Shaping a nanobody against a prevent-host-death protein

The starting design is a nanobody (VHH) that rests its CDR3 loop and part of its framework against a helix and the following loop of its target, a prevent-host-death protein from Curtobacterium. Every structure and every verdict on binding here comes from computation, with no experiment behind it.

Target sequence: MTRRDGKPLVLTTKERSDDDEAVLDIAAQLIAAVTVNEHLPLHDRLAIPYPWLKMLSRADQQQFAREIVDVARGSFSLRQPRRLLLEMQAWRNSAEAIAAGWETTEPELLDEPVVVEKP

Starting nanobody: QVQLQESGGGLVQAGDSLRLSCTTSGSTSSINKVGWFRQAPGEEREFGASITRGGGTNYADSVKGRFTISRDNAKNTVYLQMNSLKAEDTAVYYCAAEAKLGPNTTTYLHYWGQGTQVTVSS

In silico complex, binder last:
């Protein structure tokens, strides 16, 4: 029979502990958004805890909703929960750029070389 | 992922010139636009200038005619030439990049540098 009084200890940094708490908060908000007001599109439900989403285009809000759930699932499956935190921060950074005056990009193709991105 | 590093900030006197650099790394071929923002103490971050992959430039009215944005594709670096500096130009200057999320999306995400301090004394 294993004694319970001598539970093992884990040493960690304050930054790692704070990140773990932030990830848990995001996961809780995602669970709440997925389970409440199911008659609304997911991107509208996610905009309740994350109102900065409204700075993004409708298409980008929809893309966020599709990807953030998949990122969360993959991140926890790989035991890399900080990936979720980083992805959320990247989307928030985009909303902040638009709010700070970043103009919507227009296509620029005509007289200049265009680097074609390929997988 | 895209990483950005600003350099070239410092203390100068009113009327001086200063050149900021923003070096990009990581998935740099995905970058569509790079820009400069600034934030004075107690104020919101505001747009200054941007340059697109095709070389198109845009400037805020407050810096137009004094600041020039340019790029060196071989060095993955974007420059902000700041001339005729004024005390009101004192701020932390941030580089930002707009980059494609991935090859199969039309979504762009933004990445910020850490900022470089520019202080203009009168």
């Amino acid at each position: 029979m294993t004694r319970r009084d001598g539970k093992p200890l884990v040493l960690t940094t304050k930054e790692r502990s704070d990140d773990d708490e932030a990830v848990l908060d995001i996961a809780a908000q995602l669970i709440a958004a997925v389970t409440v007001n199911e008659h609304l599109p997911l991107h509208d439900r996610l905009a309740i805890p994350y109102p900065w989403l409204k700075m993004l285009s409708r298409a980008d809000q929809q893309q966020f909703a599709r990807e953030i759930v998949d990122v969360a699932r993959g991140s926890f499956s790989l035991r890399q929960p900080r990936r979720l935190l980083l992805e959320m921060q990247a989307w928030r950074n985009s909303a902040e750029a638009i709010a700070a005056g970043w103009e919507t990009t227009e296509p620029e193709l005509l007289d200049e070389p265009v680097v074609v991105e390929k997988p | 992922q895209v990483q950005l590093q600003e350099s070239g900030g410092g203390l100068v006197q009113a009327g001086d010139s200063l050149r900021l650099s923003c070096t990009t790394s990581g998935s740099t071929s995905s970058i569509n636009k790079v820009g400069w923002f600034r934030q004075a103490p107690g104020e919101e971050r505001e747009f200054g200038a941007s340059i697109t992959r095709g070389g198109g430039t845009n400037y805020a009215d407050s810096v137009k005619g004094r600041f020039t944005i340019s790029r060196d594709n071989a060095k993955n670096t974007v420059y902000l030439q700041m001339n005729s500096l004024k005390a009101e130009d004192t701020a932390v200057y941030y580089c930002a990049a707009e980059a494609k999320l991935g090859p199969n999306t039309t979504t762009y995400l933004h990445y910020w540098g850490q900022g470089t301090q520019v202080t203009v004394s009168s």

Residues are numbered sequentially along each chain, without an antibody numbering scheme. The binder's K33, F37, E98 and H110 gather around the target's W102. Binder T107 and L109 lie against target W91, and binder W112 against target N93 and A97. Binder K33, N58 and F47 form hydrogen bonds to the stretch from target A100 to E103. All substitutions are in the binder, and each variant is built on and compared with the current lead, initially this design.

What happens with I to E at position 31 and K to I at position 33, both in CDR1? The calculation disfavors the variant and finds no reliable pose. Binder I31 has no steady contact, but K33 lies against target W102 and hydrogen-bonds to the backbone of target E103. Isoleucine cannot supply that side-chain bond, which may matter, though the substitutions cannot be judged separately.

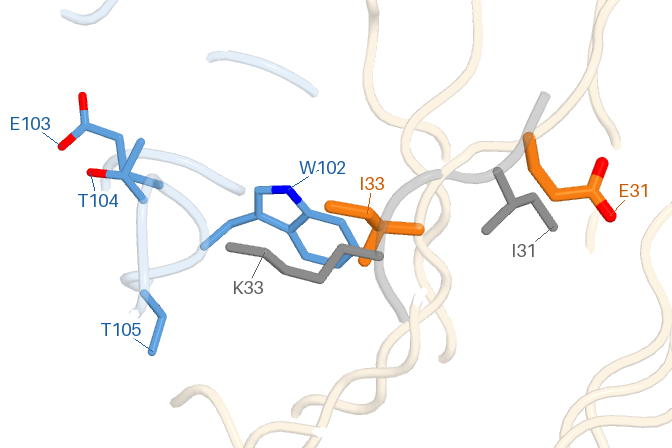
K to I at 33 and I to E at 31 are shown near target W102 and E103, with old side chains gray, new ones orange and target residues blue. Throughout, dashed lines are the polar contacts of just the one model drawn; the description keeps to bonds found in a majority of the models.

How about K to W at position 33, with N to S at position 58 in CDR2? This pair is expected to reduce affinity, and its placement is uncertain. Both original residues hydrogen-bond to target E103. A rigid ring and a shorter serine may be unable to reach it in the same way.

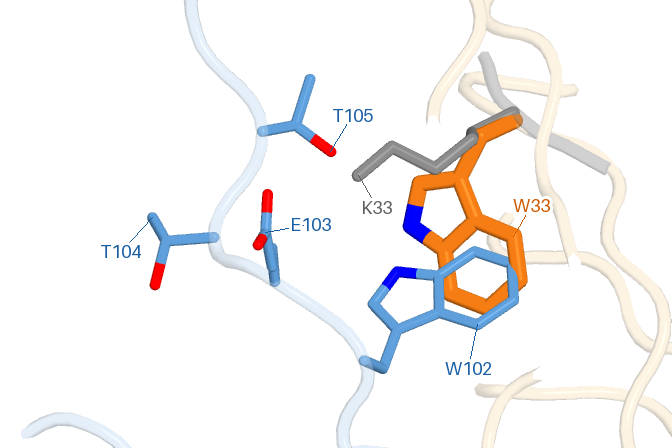
K to W at 33 is laid onto the earlier pose beside target W102 and E103.

Now take G to R at position 56 in CDR2 and A to F at position 96 at the base of CDR3: what follows? The modelled interaction gets weaker, with no dependable arrangement. Binder G56 makes no lasting contact and A96 only grazes target W102. Both replacements add considerable bulk, so crowding is one possible cause.

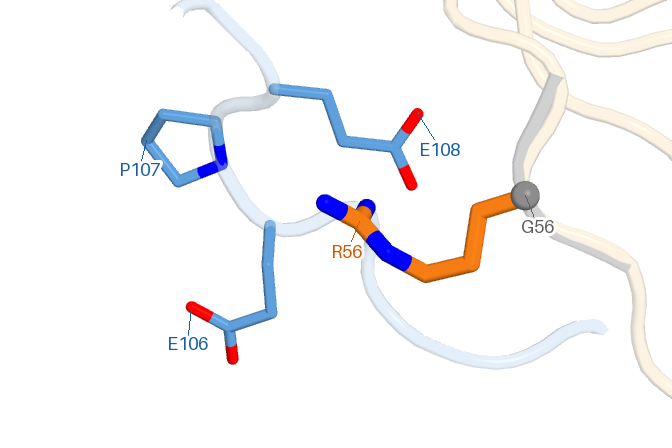
G to R at 56 is laid onto the earlier pose near target E106, P107 and E108.

How does CDR3 respond to L to T at position 101 and L to D at position 109? The variant is disfavored by the calculation, which cannot place it confidently. Binder L101 only brushes target E67 and W91, whereas L109 packs against W91. A charged aspartate is generally a poor replacement for leucine against an aromatic ring.

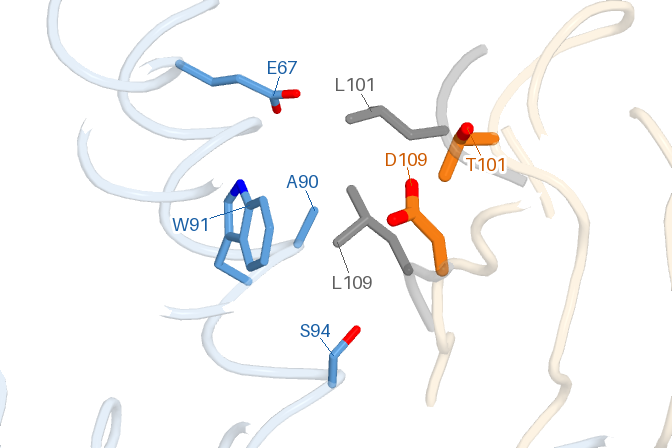
L to D at 109 and L to T at 101 appear with target E67, A90, W91 and S94.

What about S to A at position 29 in CDR1, together with A to R at position 96? Predicted affinity falls, and again no clear pose emerges. Binder S29 has no steady contact to lose. Both variants that enlarge A96 have fared poorly, suggesting limited room near target W102, although each carries a second substitution.

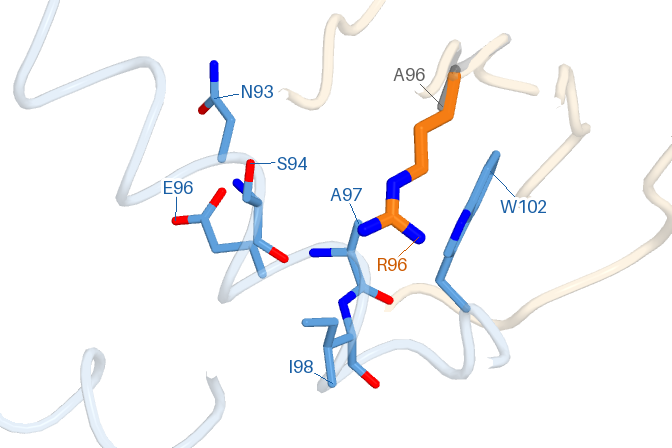
A to R at 96 is laid onto the earlier pose near target E96, A97 and W102.

And L to T at position 101 by itself? The modelled interaction is about as strong as before, so the starting design remains the current lead. The pose shifts, and threonine loses the leucine's faint contact with target E67 and W91. This points to aspartate at 109, alone or in combination, as the likelier problem in the earlier pair.

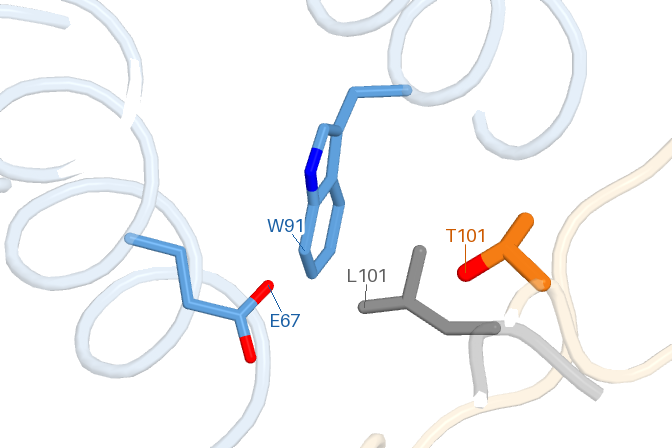
L to T at 101 is shown with target E67 and W91.

What comes of T to S at position 107 and H to M at position 110, both in CDR3? The calculation strongly favors this variant, which becomes the current lead. Binder S107 keeps the threonine's hydrogen bond to target D60 and its contact with W91. M110 gives up the histidine's side-chain hydrogen bonds but still covers target S94, A97 and W102, and adds packing and a backbone bond to N93. Binder F47 and S50 now pack against target W102, and binder F37 against target A97. Flexible, nonpolar methionine may let the surfaces settle closer, but the gain belongs to the pair.

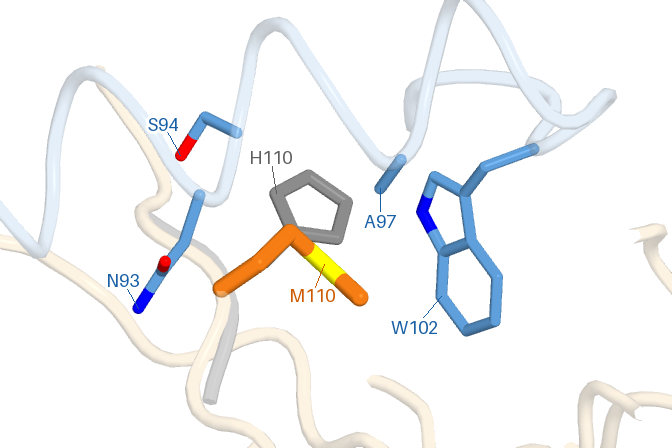
H to M at 110 is shown among target N93, S94, A97 and W102.

Does T to V at position 106 in CDR3 make a difference? Expected affinity is essentially unchanged, and the substitution is not kept. Threonine has no stable contact here, while the similarly shaped, nonpolar valine touches target Q63 and P107. New contacts do not always bring a predicted gain.

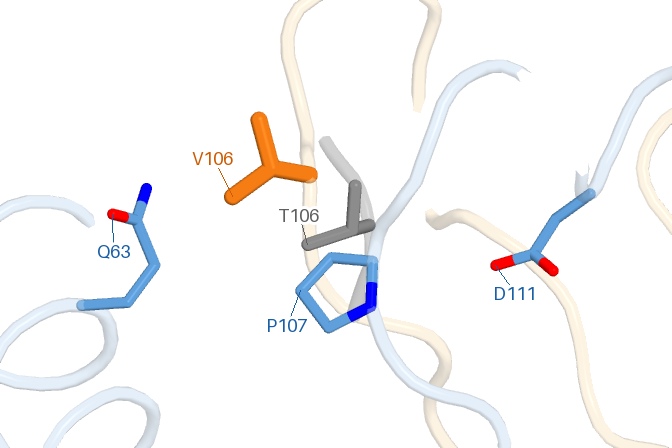
T to V at 106 appears near target Q63 and P107.

What if CDR3 takes G to F at position 102 and T to P at position 106? Together they are expected to enhance affinity, and both are carried forward. Neither old residue has a steady contact. Binder F102 now packs against target R83, while P106 touches target Q63 and forms a backbone hydrogen bond with target E108. Binder K100 gains a salt bridge to that glutamate and W112 a hydrogen bond to target E96, while bonds from binder K33 to target T105 and binder S107 to target D60 disappear. Proline may steady the loop as the ring adds contact surface.

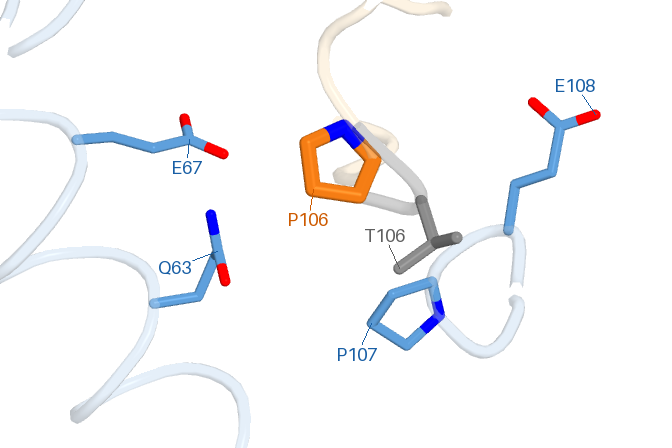
T to P at 106 is shown near target Q63, E67, P107 and E108, with the old binder laid onto the new pose.

Next in CDR3 come Y to E at position 108 and L to F at position 109: how do they fare? The modelled interaction becomes much weaker, and the pose can no longer be trusted. Binder Y108 rests on target T105, and L109 on target A90 and W91. Glutamate brings negative charge toward an already acidic target loop, and phenylalanine may fit the leucine's space poorly. Either could be responsible.

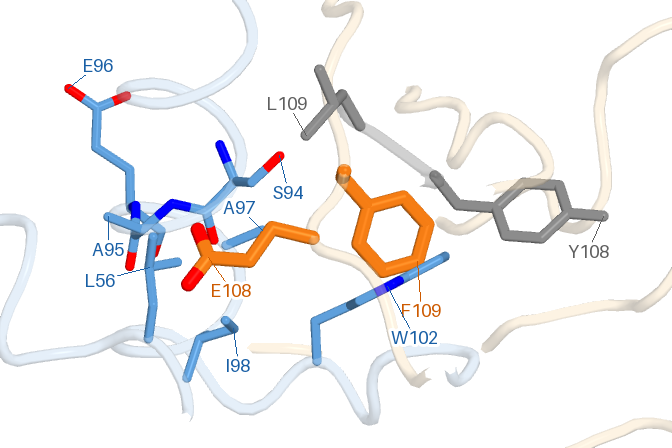
Y to E at 108 and L to F at 109 are laid onto the earlier pose near target S94, A97 and W102.

How does the current lead take S to T at position 107 with M to F at position 110? The calculation disfavors the combination. Threonine still touches target W91 but lacks the hydrogen bond that serine now makes to target E67. Phenylalanine keeps all of methionine's partners, yet binder K100 and P106 both lose their links to target E108. The bulkier pair may nudge the loop out of position.

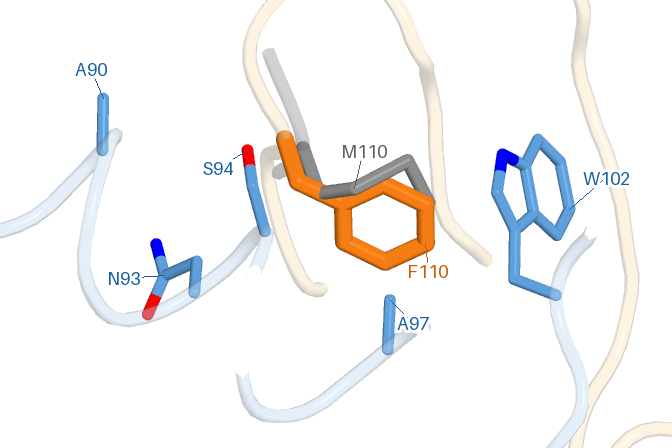
M to F at 110 is shown with target A90, N93, S94, A97 and W102.

What does reverting F to G at position 102 do? It is expected to reduce affinity. The contact with target R83 vanishes and binder W112 lets go of target E96, although binder S107 regains its bond to target D60. This isolates a contribution from phenylalanine, whose ring plausibly suits arginine's long side chain and flat, charged tip.

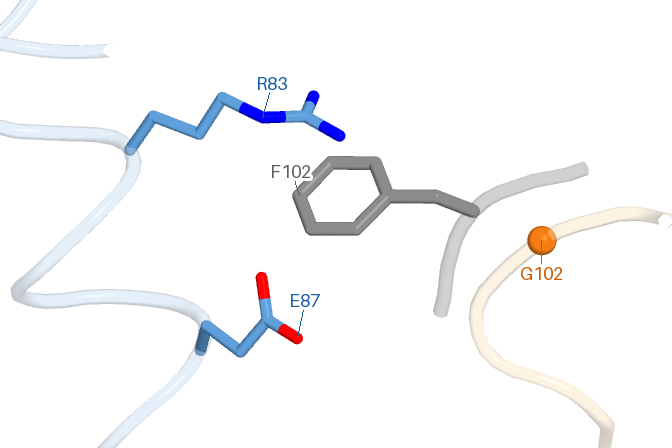
F to G at 102 appears beside target R83 and E87.

What is the effect of E to K at position 98 in CDR3? The modelled interaction weakens. Glutamate packs against and hydrogen-bonds to target W102 and T105. Lysine instead forms a salt bridge with target E103, the pose shifts, and binder N32, K33 and K100 lose their links to target T105, E103 and E108, respectively. Matching the loop's overall charge seems to matter less than accepting its hydrogen bonds.

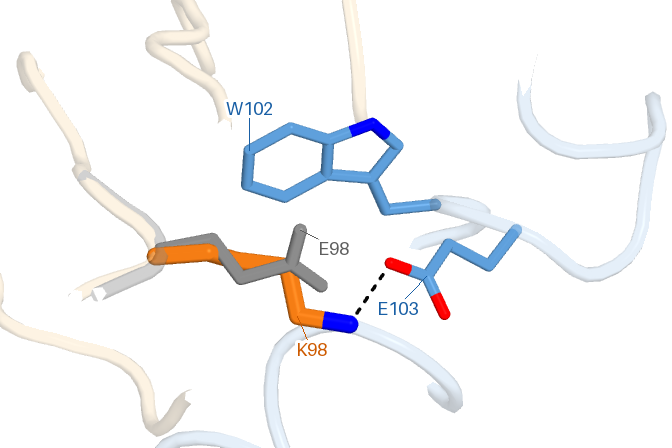
E to K at 98 is shown with target W102 and E103, with the old binder laid onto the new pose.

Where does Y to W at position 108 take the design? The calculation favors it, making this the current lead. Both rings pack against target T105, so the contacts do not explain the gain. Tryptophan's broader surface may simply fit more closely.

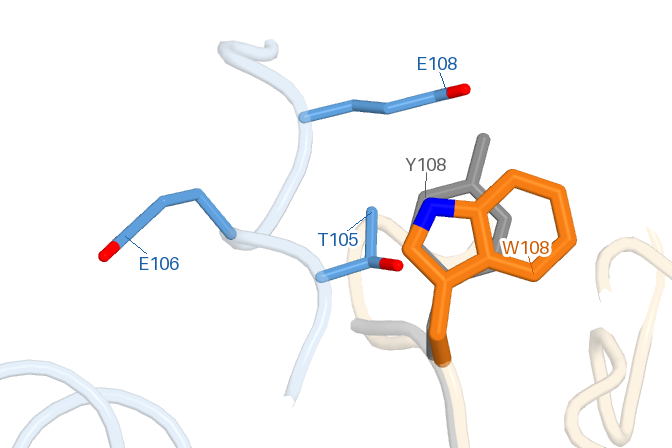
Y to W at 108 is shown near target T105, E106 and E108.

What results from G to H at position 35 in CDR1 plus M to L at position 110? Expected affinity drops sharply, and no convincing pose is found. Binder G35 lightly touches target W102, and M110 packs against the same ring and the neighboring helix. Histidine could crowd this spot, or branched leucine could fit it badly.

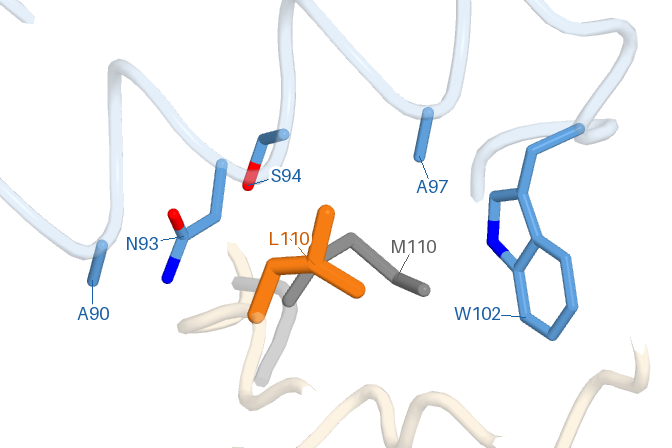
M to L at 110 is laid onto the earlier pose among target N93, S94, A97 and W102.

How does M to V at position 110 do alone? It is disfavored by the calculation. Valine keeps target S94, A97 and W102 but loses both the packing and the backbone bond with N93. Binder L101 also leaves target L86, and binder W112 loses its bond to target E96. Methionine's unbranched reach appears to suit this surface better.

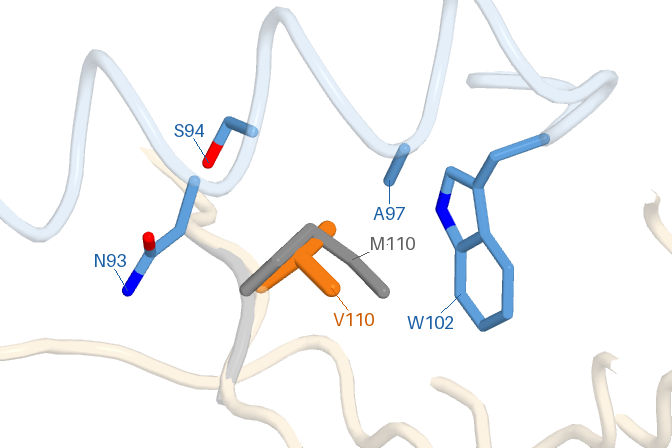
M to V at 110 appears with target N93, S94, A97 and W102, with the old binder laid onto the new pose.

And what of S to P at position 107? The modelled interaction gets far weaker. Serine hydrogen-bonds to target E67 and packs against W91, whereas proline makes no steady contact. Binder K100, L101 and P106 also lose contacts with target E108, L86 and E67, respectively. Proline has no hydroxyl and, directly after another proline, may force an unsuitable loop shape.

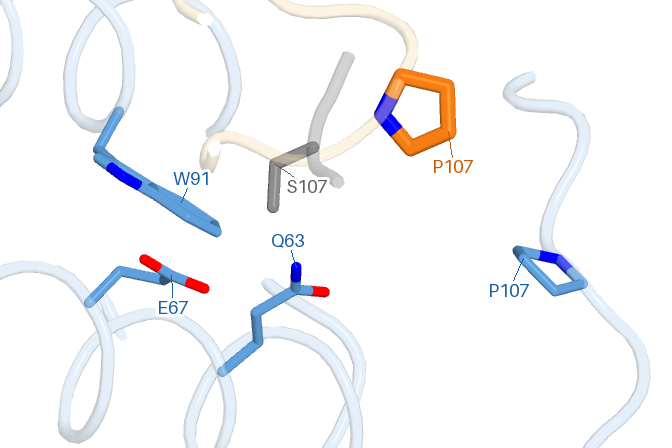
S to P at 107 is shown near target Q63, E67, W91 and P107.

The best design overall carries G to F at 102, T to P at 106, T to S at 107, Y to W at 108 and H to M at 110, all in CDR3. Its predicted interface is confident, and the calculation favors it far above the start.

Final nanobody: QVQLQESGGGLVQAGDSLRLSCTTSGSTSSINKVGWFRQAPGEEREFGASITRGGGTNYADSVKGRFTISRDNAKNTVYLQMNSLKAEDTAVYYCAAEAKLFPNTPSWLMYWGQGTQVTVSS

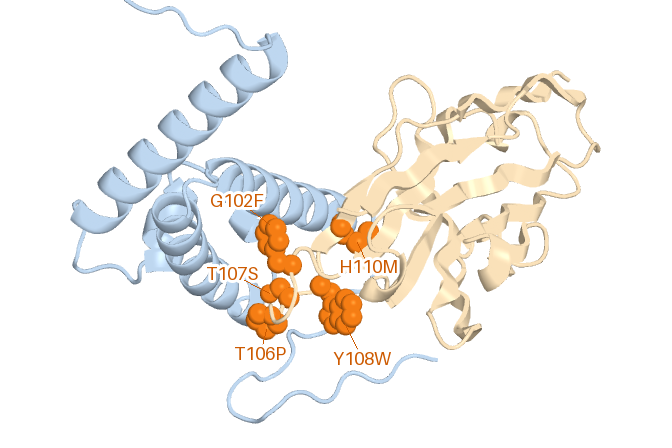
The whole final complex shows the target in pale blue, the binder in pale orange and the side chains that differ from the start as orange spheres.

The predictions favor a binder that surrounds the target's W102 and covers the adjacent helix from A90 to A97. Binder F37, F47, L109 and W112 supply much of the nonpolar surface, with long, flexible methionine preferred at 110. Aromatic rings suit binder positions 102 and 108, against target R83 and T105. The polar contacts are specific: binder E98 accepts hydrogen bonds from target W102 and T105, binder K33 reaches the backbone of target E103, and binder K100 pairs with target E108. A small hydroxyl side chain at 107 meets target E67, following a proline at 106.

The calculation argues against lysine at binder position 98, glycine at 102, proline at 107 and valine at 110. Evidence from paired substitutions also suggests, less firmly, avoiding replacement of K33, added bulk at 35 or 96, and acidic side chains at 108 or 109.